# Reading the interface of a minibinder against a DUF192 protein

The target is a DUF192 domain-containing protein from Gemmatimonadota, possibly one domain of it: MKLVTVTNRARGAQLGHRVEVADGFWTRLRGLLGRKGLDTGGGLLLTPCRGVHMMGMRFALDVLLLDGGRRVVGMYRDLAPGKRTRLHGEARHALELPAGTIERTGTREGDELTW

The starting binder has 72 residues: DDEEEEVPVSEETFQKIKKAYEEDKKNVEVEFNGKEYYVKAVRKLADGIYAVRLSDGNYATVTKDKVLLNFV

Computed backbone of the complex, before any changes:
């Protein structure tokens, strides 16, 4: 699994340094199912993606939906197991992070991320 | 909208998908939201949760209660 560091350029804050990239059809659909949590600095970048669900998940996540320019177009704090986002037509990527990461980094809609 | 994104599923349809996975059946016919599809591929994500690829290129996550169309 490829690992990337995801940084919020607008805030000068690191969102994760061991973020896994899921870019295969089935790897995206499986997501983080079966895991008990994310390690510190961990995360999952789903691409392409316009919305995520938490069916069968064991822990909550912070979720960011990103457009083709890697700008935040949707934010979901502490998205609980069994819940979902909306489908965001502009989105091209989703970033799943440990719950609390959005608050810790001050991430806002419109922020540009890099990886 | 929400209706197209999240659709109720009958017990019959859920069991068809579960059985298609268990028996590796091809092209099982299912109905979601009044539309017919053929299941082109199925994988088990967890107990009671299946991912399916549909005949029109769409994909879905299927549980006992609902279908989430084109979420990952």

The site on the target combines a helix carrying F25, W26, R28, L29 and R30 with loops carrying L33, C49, G51 to H53, M55 and R84 to L87. Its aromatic and aliphatic groups offer packing surfaces, while its arginines can pair with acidic side chains.

All structures and binding outcomes here are computed predictions, and none comes from an assay. Each design is compared with the parent sequence, meaning the best binder so far.

## 1. R43M+V52A

R43M+V52A in the binder is expected to raise affinity for the target. On strand 3, R43 touches only target W26, whereas methionine also reaches L29 and R30. A flexible, uncharged chain plausibly suits this partly greasy, partly positive helix. Binder position 52 has no steady contact either way, and the two effects cannot be separated. This design becomes the parent sequence.

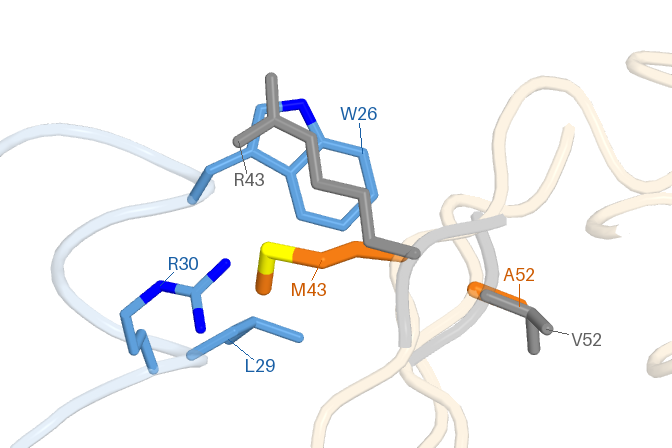
R43M+V52A with target W26, L29 and R30; in the close-ups, old side chains are gray, new ones orange and target residues blue. Here and below, any dashes link polar atoms that lie close in one sampled model; the discussion ignores those that don't recur across predictions.

## 2. E6W+M43A

The model suggests that E6W+M43A leaves affinity lower than before. Tryptophan on strand 1 finds target M55 but gives up the salt bridge from E6 to R84. Alanine at 43 keeps only W26, and binder I49 loses M55. The new packing apparently cannot repay these losses.

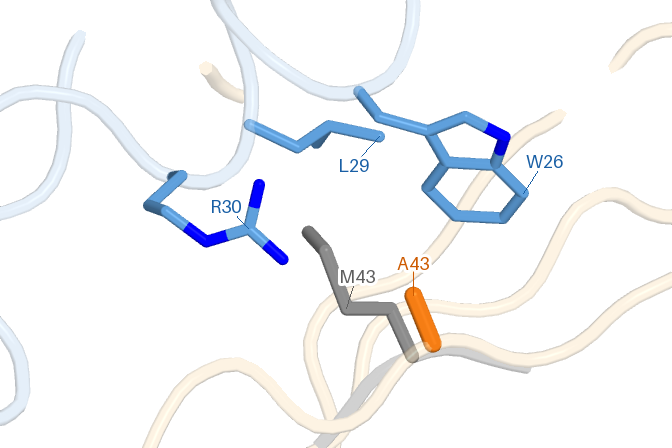
M43A with target W26, L29 and R30.

## 3. E5K+I49E

The short version for E5K+I49E: likely much worse binding. The model cannot place this binder reliably. In the parent sequence, E5 pairs with target R84 and I49 covers M55. One substitution reverses a charge and the other puts a charge at a hydrophobic contact, so either could be responsible.

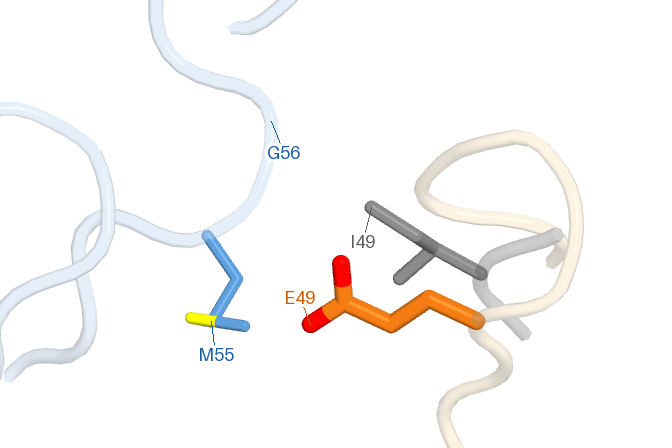
I49E with target M55 and G56.

## 4. T61N+V72S

If T61N+V72S is introduced, binding is predicted to weaken sharply, with no dependable bound structure. T61 on strand 5 normally hydrogen-bonds to target H53 and rests against it. The terminal V72 nestles against R28, L46 and C49. Serine could keep valine's backbone hydrogen bonds but offers less nonpolar surface, and asparagine changes the geometry at H53.

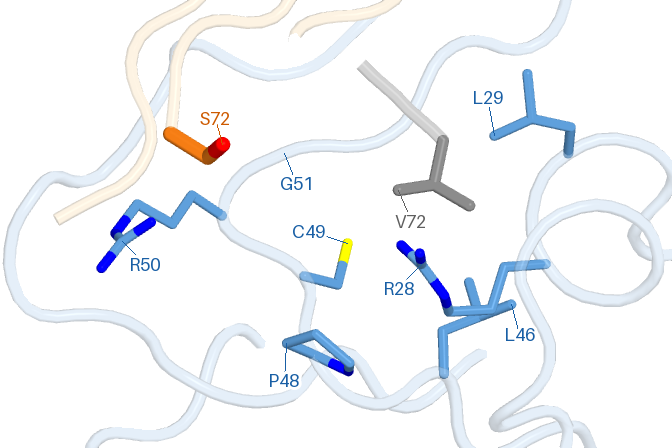
V72S laid onto the earlier design's pose, with target residues including R28, L46 and C49.

## 5. L45A+F71M

The binder with L45A+F71M is predicted to underperform the parent sequence. L45 on strand 3 leans on target L33, which alanine scarcely reaches. F71, in the binder's tail, lies between target G51 to H53 and the R84 loop; methionine gains T85 but loses H53. Both changes may loosen the fit.

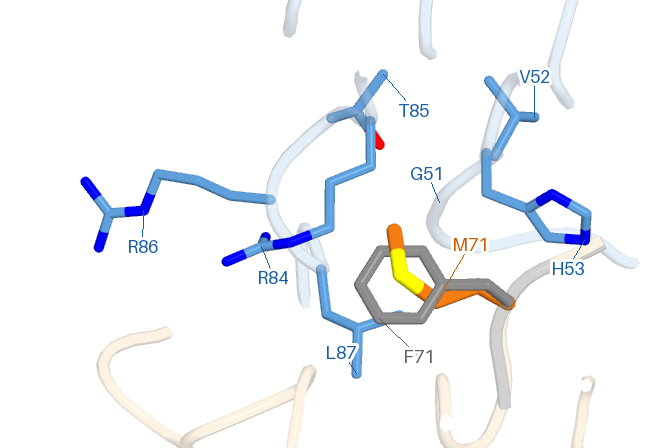
F71M with target G51 to H53 and R84 to L87.

## 6. F14Y+M43R

F14Y+M43R is expected to lower affinity greatly. Restoring arginine at 43 gives up target L29 and R30, and binder A51 also loses L29. Position 14, in the binder's helix, has no lasting target contact in either form. Its new hydroxyl might disturb the binder's own fold, which interface contacts would not reveal.

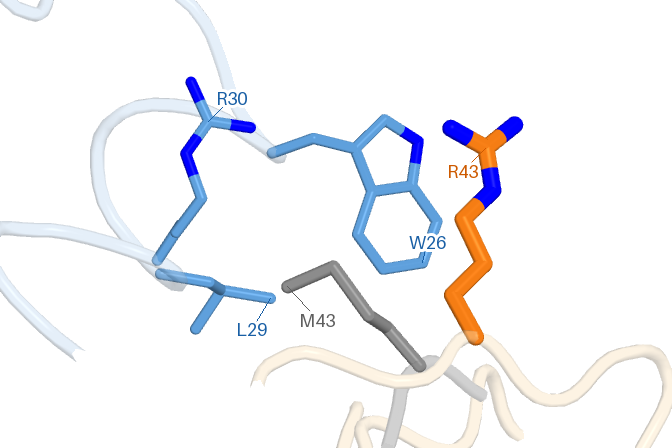
M43R with target W26, L29 and R30.

## 7. R53Q+F71I

The model suggests that R53Q+F71I leaves affinity lower than before. Both new residues keep their predecessors' partners, including target F25 and W26 for position 53. However, binder K66 and L68 lose target M55. Exchanging a flat ring for a branched chain may subtly reseat the binder.

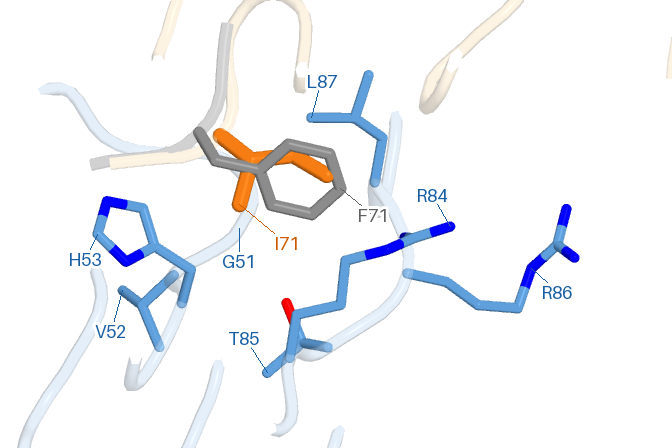
F71I with target G51 to H53 and R84 to L87.

## 8. A51G+Y59P

The short version for A51G+Y59P: likely much better binding. Glycine on strand 4 only grazes target W26 and L29, where alanine sat against L29. Proline on strand 5 keeps tyrosine's partners, F25 and L29, while binder M43 loses L29. The contacts do not explain the gain, though smaller residues may let the target helix settle more comfortably. Both substitutions enter the parent sequence.

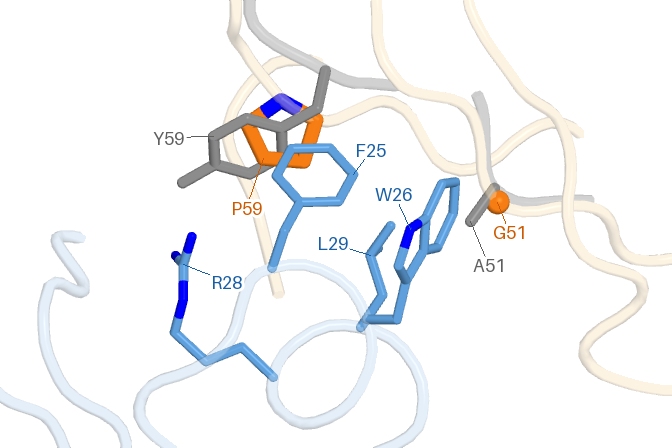
A51G+Y59P with target F25, W26, R28 and L29.

## 9. E5K+M43R

If E5K+M43R is introduced, binding is predicted to improve. K5 keeps target L87 but loses the R84 salt bridge and the hydrogen bond to the L87 backbone. Binder D2 takes over that hydrogen bond and gains R86, which may compensate. Position 43 touches just W26 as either residue, so methionine has no extra contacts left to lose.

This becomes the parent sequence. Both substitutions appeared in weaker predictions earlier, so context matters, and I49E and F14Y now look more suspect.

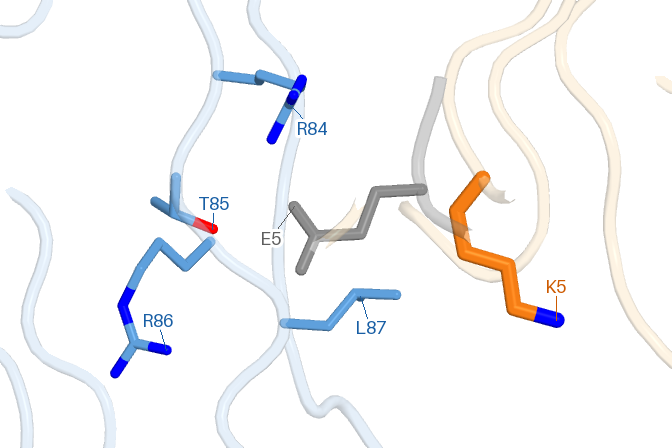
E5K with target R84 to L87.

## 10. L45Y+F71Y

The binder with L45Y+F71Y is predicted to fall far short of the parent sequence, and its placement is uncertain. Both substitutions add bulk and a hydroxyl, one at the contact with target L33 and the other between the target loops. Crowding at either site is plausible.

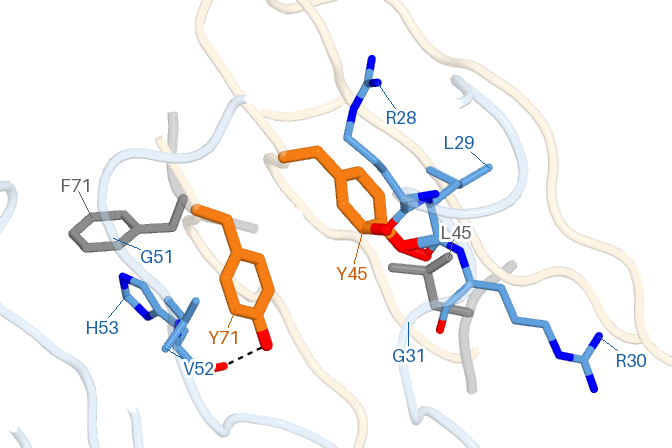
L45Y+F71Y with target R28 to G31 and G51 to H53.

## 11. P59Q+F71Y

P59Q+F71Y is expected to lower affinity. Yet Y71 adds hydrogen bonds to target R84 and the T85 backbone, and Q59 still meets F25 and L29. Burying polar groups costs them their contact with water, so new hydrogen bonds need not pay off; losing proline's rigidity may also matter. Since Y71 can be accommodated here, L45Y is the likelier source of trouble in design 10.

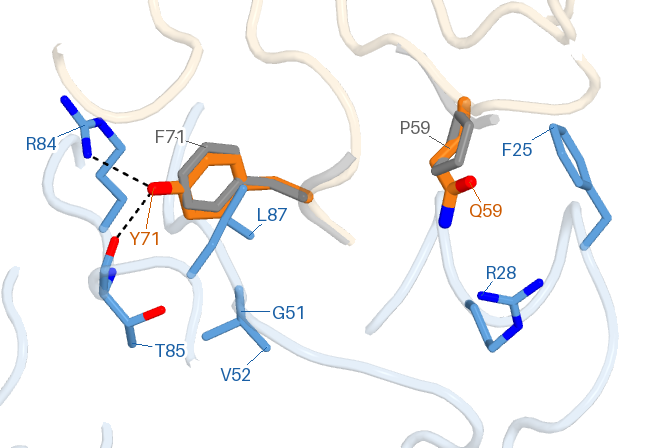
P59Q+F71Y with target residues including F25, R84 and T85.

## 12. L45H+T61V

The model suggests that L45H+T61V leaves affinity far lower than before, and it finds no trustworthy complex. Valine mimics threonine's shape but lacks the hydroxyl to hydrogen-bond with target H53. Histidine brings a polar ring to the hydrophobic L33 contact. Either mismatch could contribute.

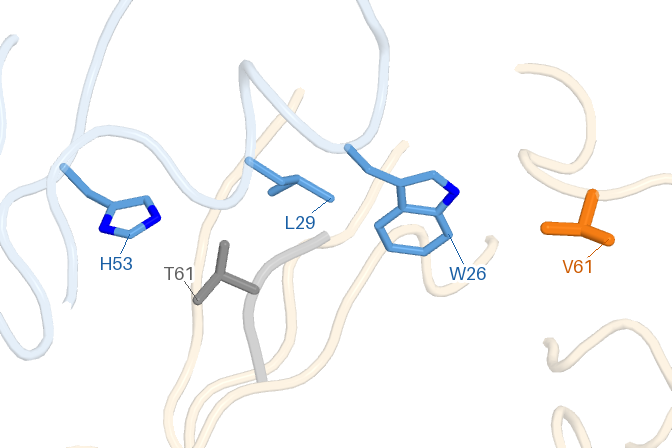
T61V laid onto the earlier design's pose, with target W26, L29 and H53.

## 13. G51R+N70Y

The short version for G51R+N70Y: likely much worse binding, without a settled binding mode. Binder G51 only brushes target W26 and L29, and N70 only brushes target G51 and L87. Light contact need not mean spare room: a long, charged arginine may well obstruct the target helix, and tyrosine may crowd the tail.

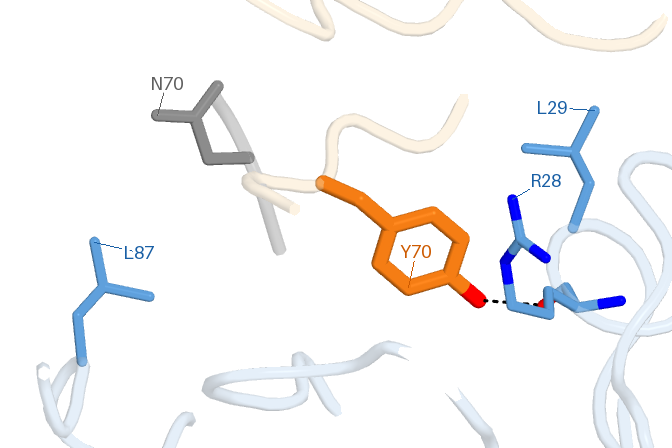
N70Y with target R28, L29 and L87.

## 14. L45F+L69F

If L45F+L69F is introduced, binding is predicted to weaken sharply. F45 keeps target L33 and adds W26, L29 and R30, while position 69 on strand 6 remains at the fringe of L87. Contacts alone do not account for the drop; the larger rings may strain the binder or its fit.

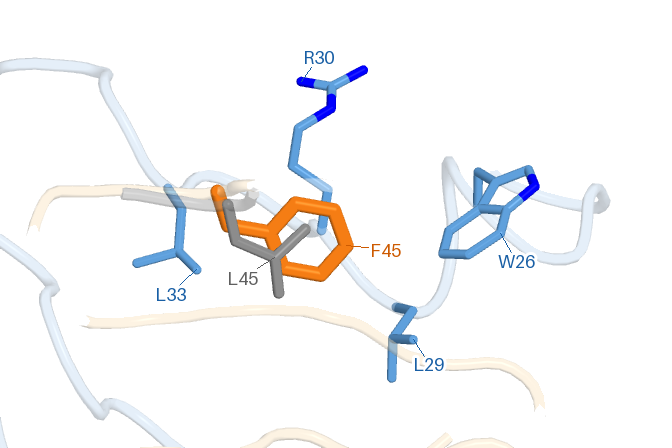
L45F with target W26, L29, R30 and L33.

## 15. K44Y+L69Y

The binder with K44Y+L69Y is predicted to trail the parent sequence by a wide margin. Neither tyrosine engages the target much, so the effect looks indirect. Despite new contacts elsewhere, including a salt bridge from binder D47 to target R58, the hydrogen bonds from D2 to L87 and from T61 to H53 disappear. L68 also loses target M55.

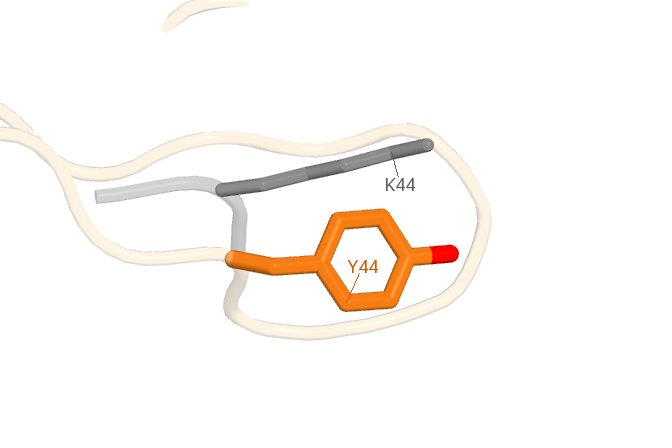
K44Y, with no target residue close enough to be drawn.

## 16. D2A+L45Q

D2A+L45Q is expected to lower affinity greatly. Alanine gives up the salt bridge from D2 to target R84 and its hold on R86 and L87. Q45 meets L29 instead of L33. The binder shifts, and T61 parts from target H53, suggesting that one or both original residues help position it.

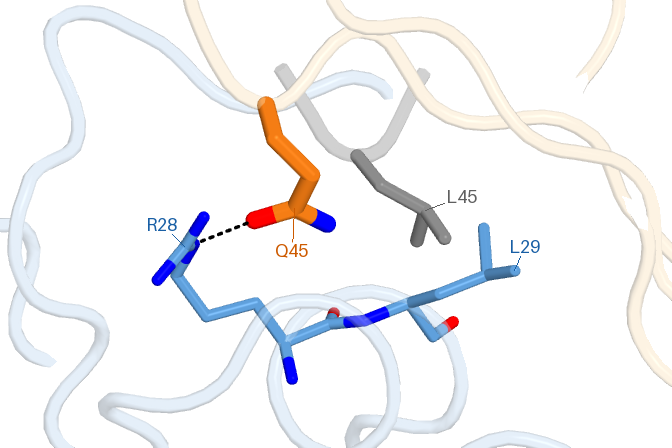
L45Q with target R28 and L29, the old binder laid onto the new pose.

## 17. I49K+F71L

The model suggests that I49K+F71L leaves affinity far lower than before, with no credible docked arrangement. As in design 3, a charge replaces the isoleucine facing target M55. Both signs of charge accompany large predicted losses, pointing to a need for nonpolar packing, although removing the ring at 71 may contribute.

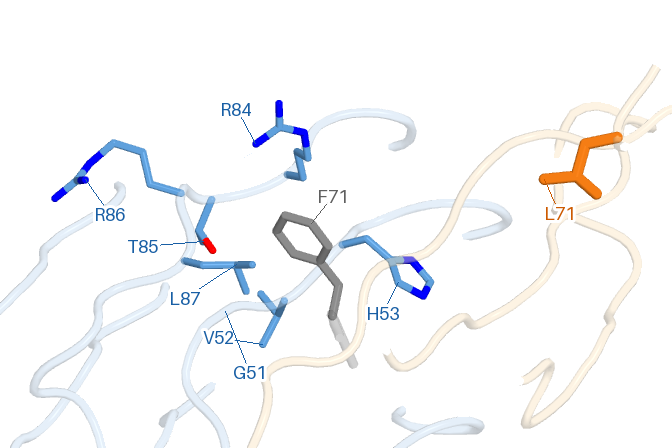
F71L laid onto the earlier design's pose, with target G51 to H53 and R84 to L87.

## 18. R53N+A60M

The short version for R53N+A60M: likely no change in binding. N53 keeps target F25 and picks up W26, which binder A41 loses. Position 60 stays marginal to L29. Arginine therefore seems dispensable at 53, and the parent sequence is retained.

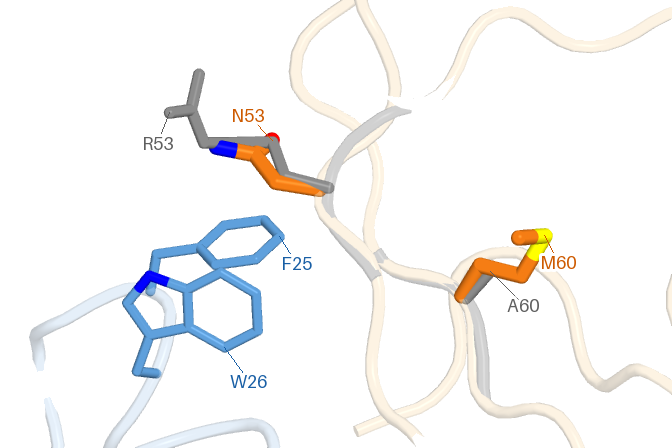
R53N+A60M with target F25 and W26.

## 19. E6N+R43K

If E6N+R43K is introduced, binding is predicted to weaken. Lysine preserves the contact with target W26, but neutral N6 cannot form a salt bridge with R84. D2 and K5 also lose their grip on L87. As in design 2, removing this acid is a plausible cause.

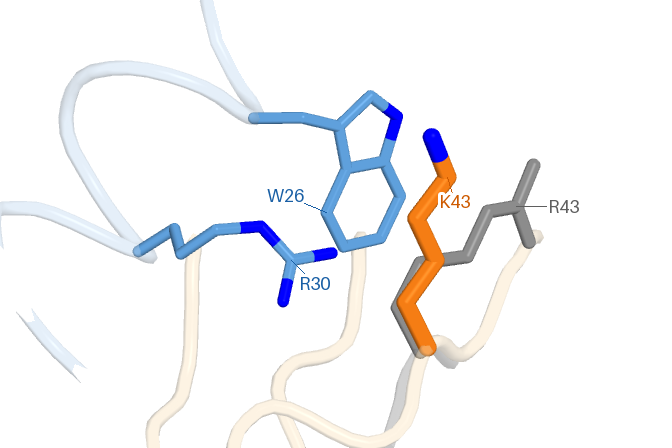
R43K with target W26 and R30.

## What the predictions favor

The best binder overall is design 9, which differs from the start by E5K+A51G+V52A+Y59P and is predicted to bind far better, with a confidently modelled interface.

Its sequence is: DDEEKEVPVSEETFQKIKKAYEEDKKNVEVEFNGKEYYVKAVRKLADGIYGARLSDGNPATVTKDKVLLNFV

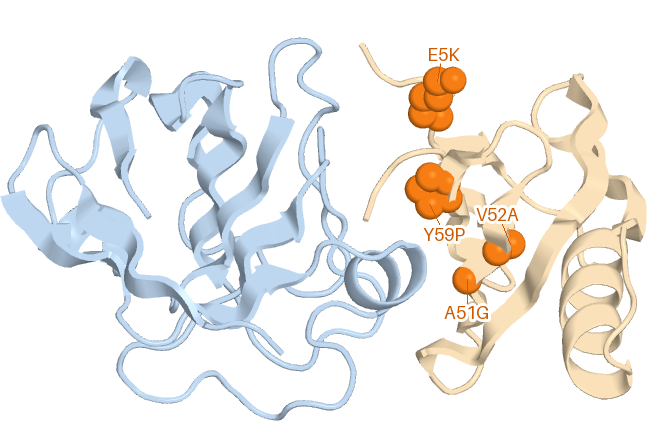
The final complex, with the target pale blue, the binder pale orange and side chains that differ from the start as orange spheres.

Because substitutions come in pairs, preferences at single positions remain inferences. Facing the target helix, the predictions favor compact residues, G51 and P59, with a long side chain at 43 against W26. Position 53 appears more tolerant.

They favor aliphatic side chains at L45, against target L33, and at I49 and L68, against M55. Binder T61 supplies a hydroxyl for target H53. In the tail, F71 fits between the target loops, while V72 combines nonpolar packing with a backbone hydrogen bond to target G51. Near the N-terminus, acidic D2 and E6 pair with target R84.

The predictions argue against charge at 49, shrinking or enlarging L45, replacing T61 or F71, and removing those acids. They also disfavor bulk at binder position 51 and aromatic rings at 69. Above all, they favor keeping this well-matched set of contacts over simply adding more.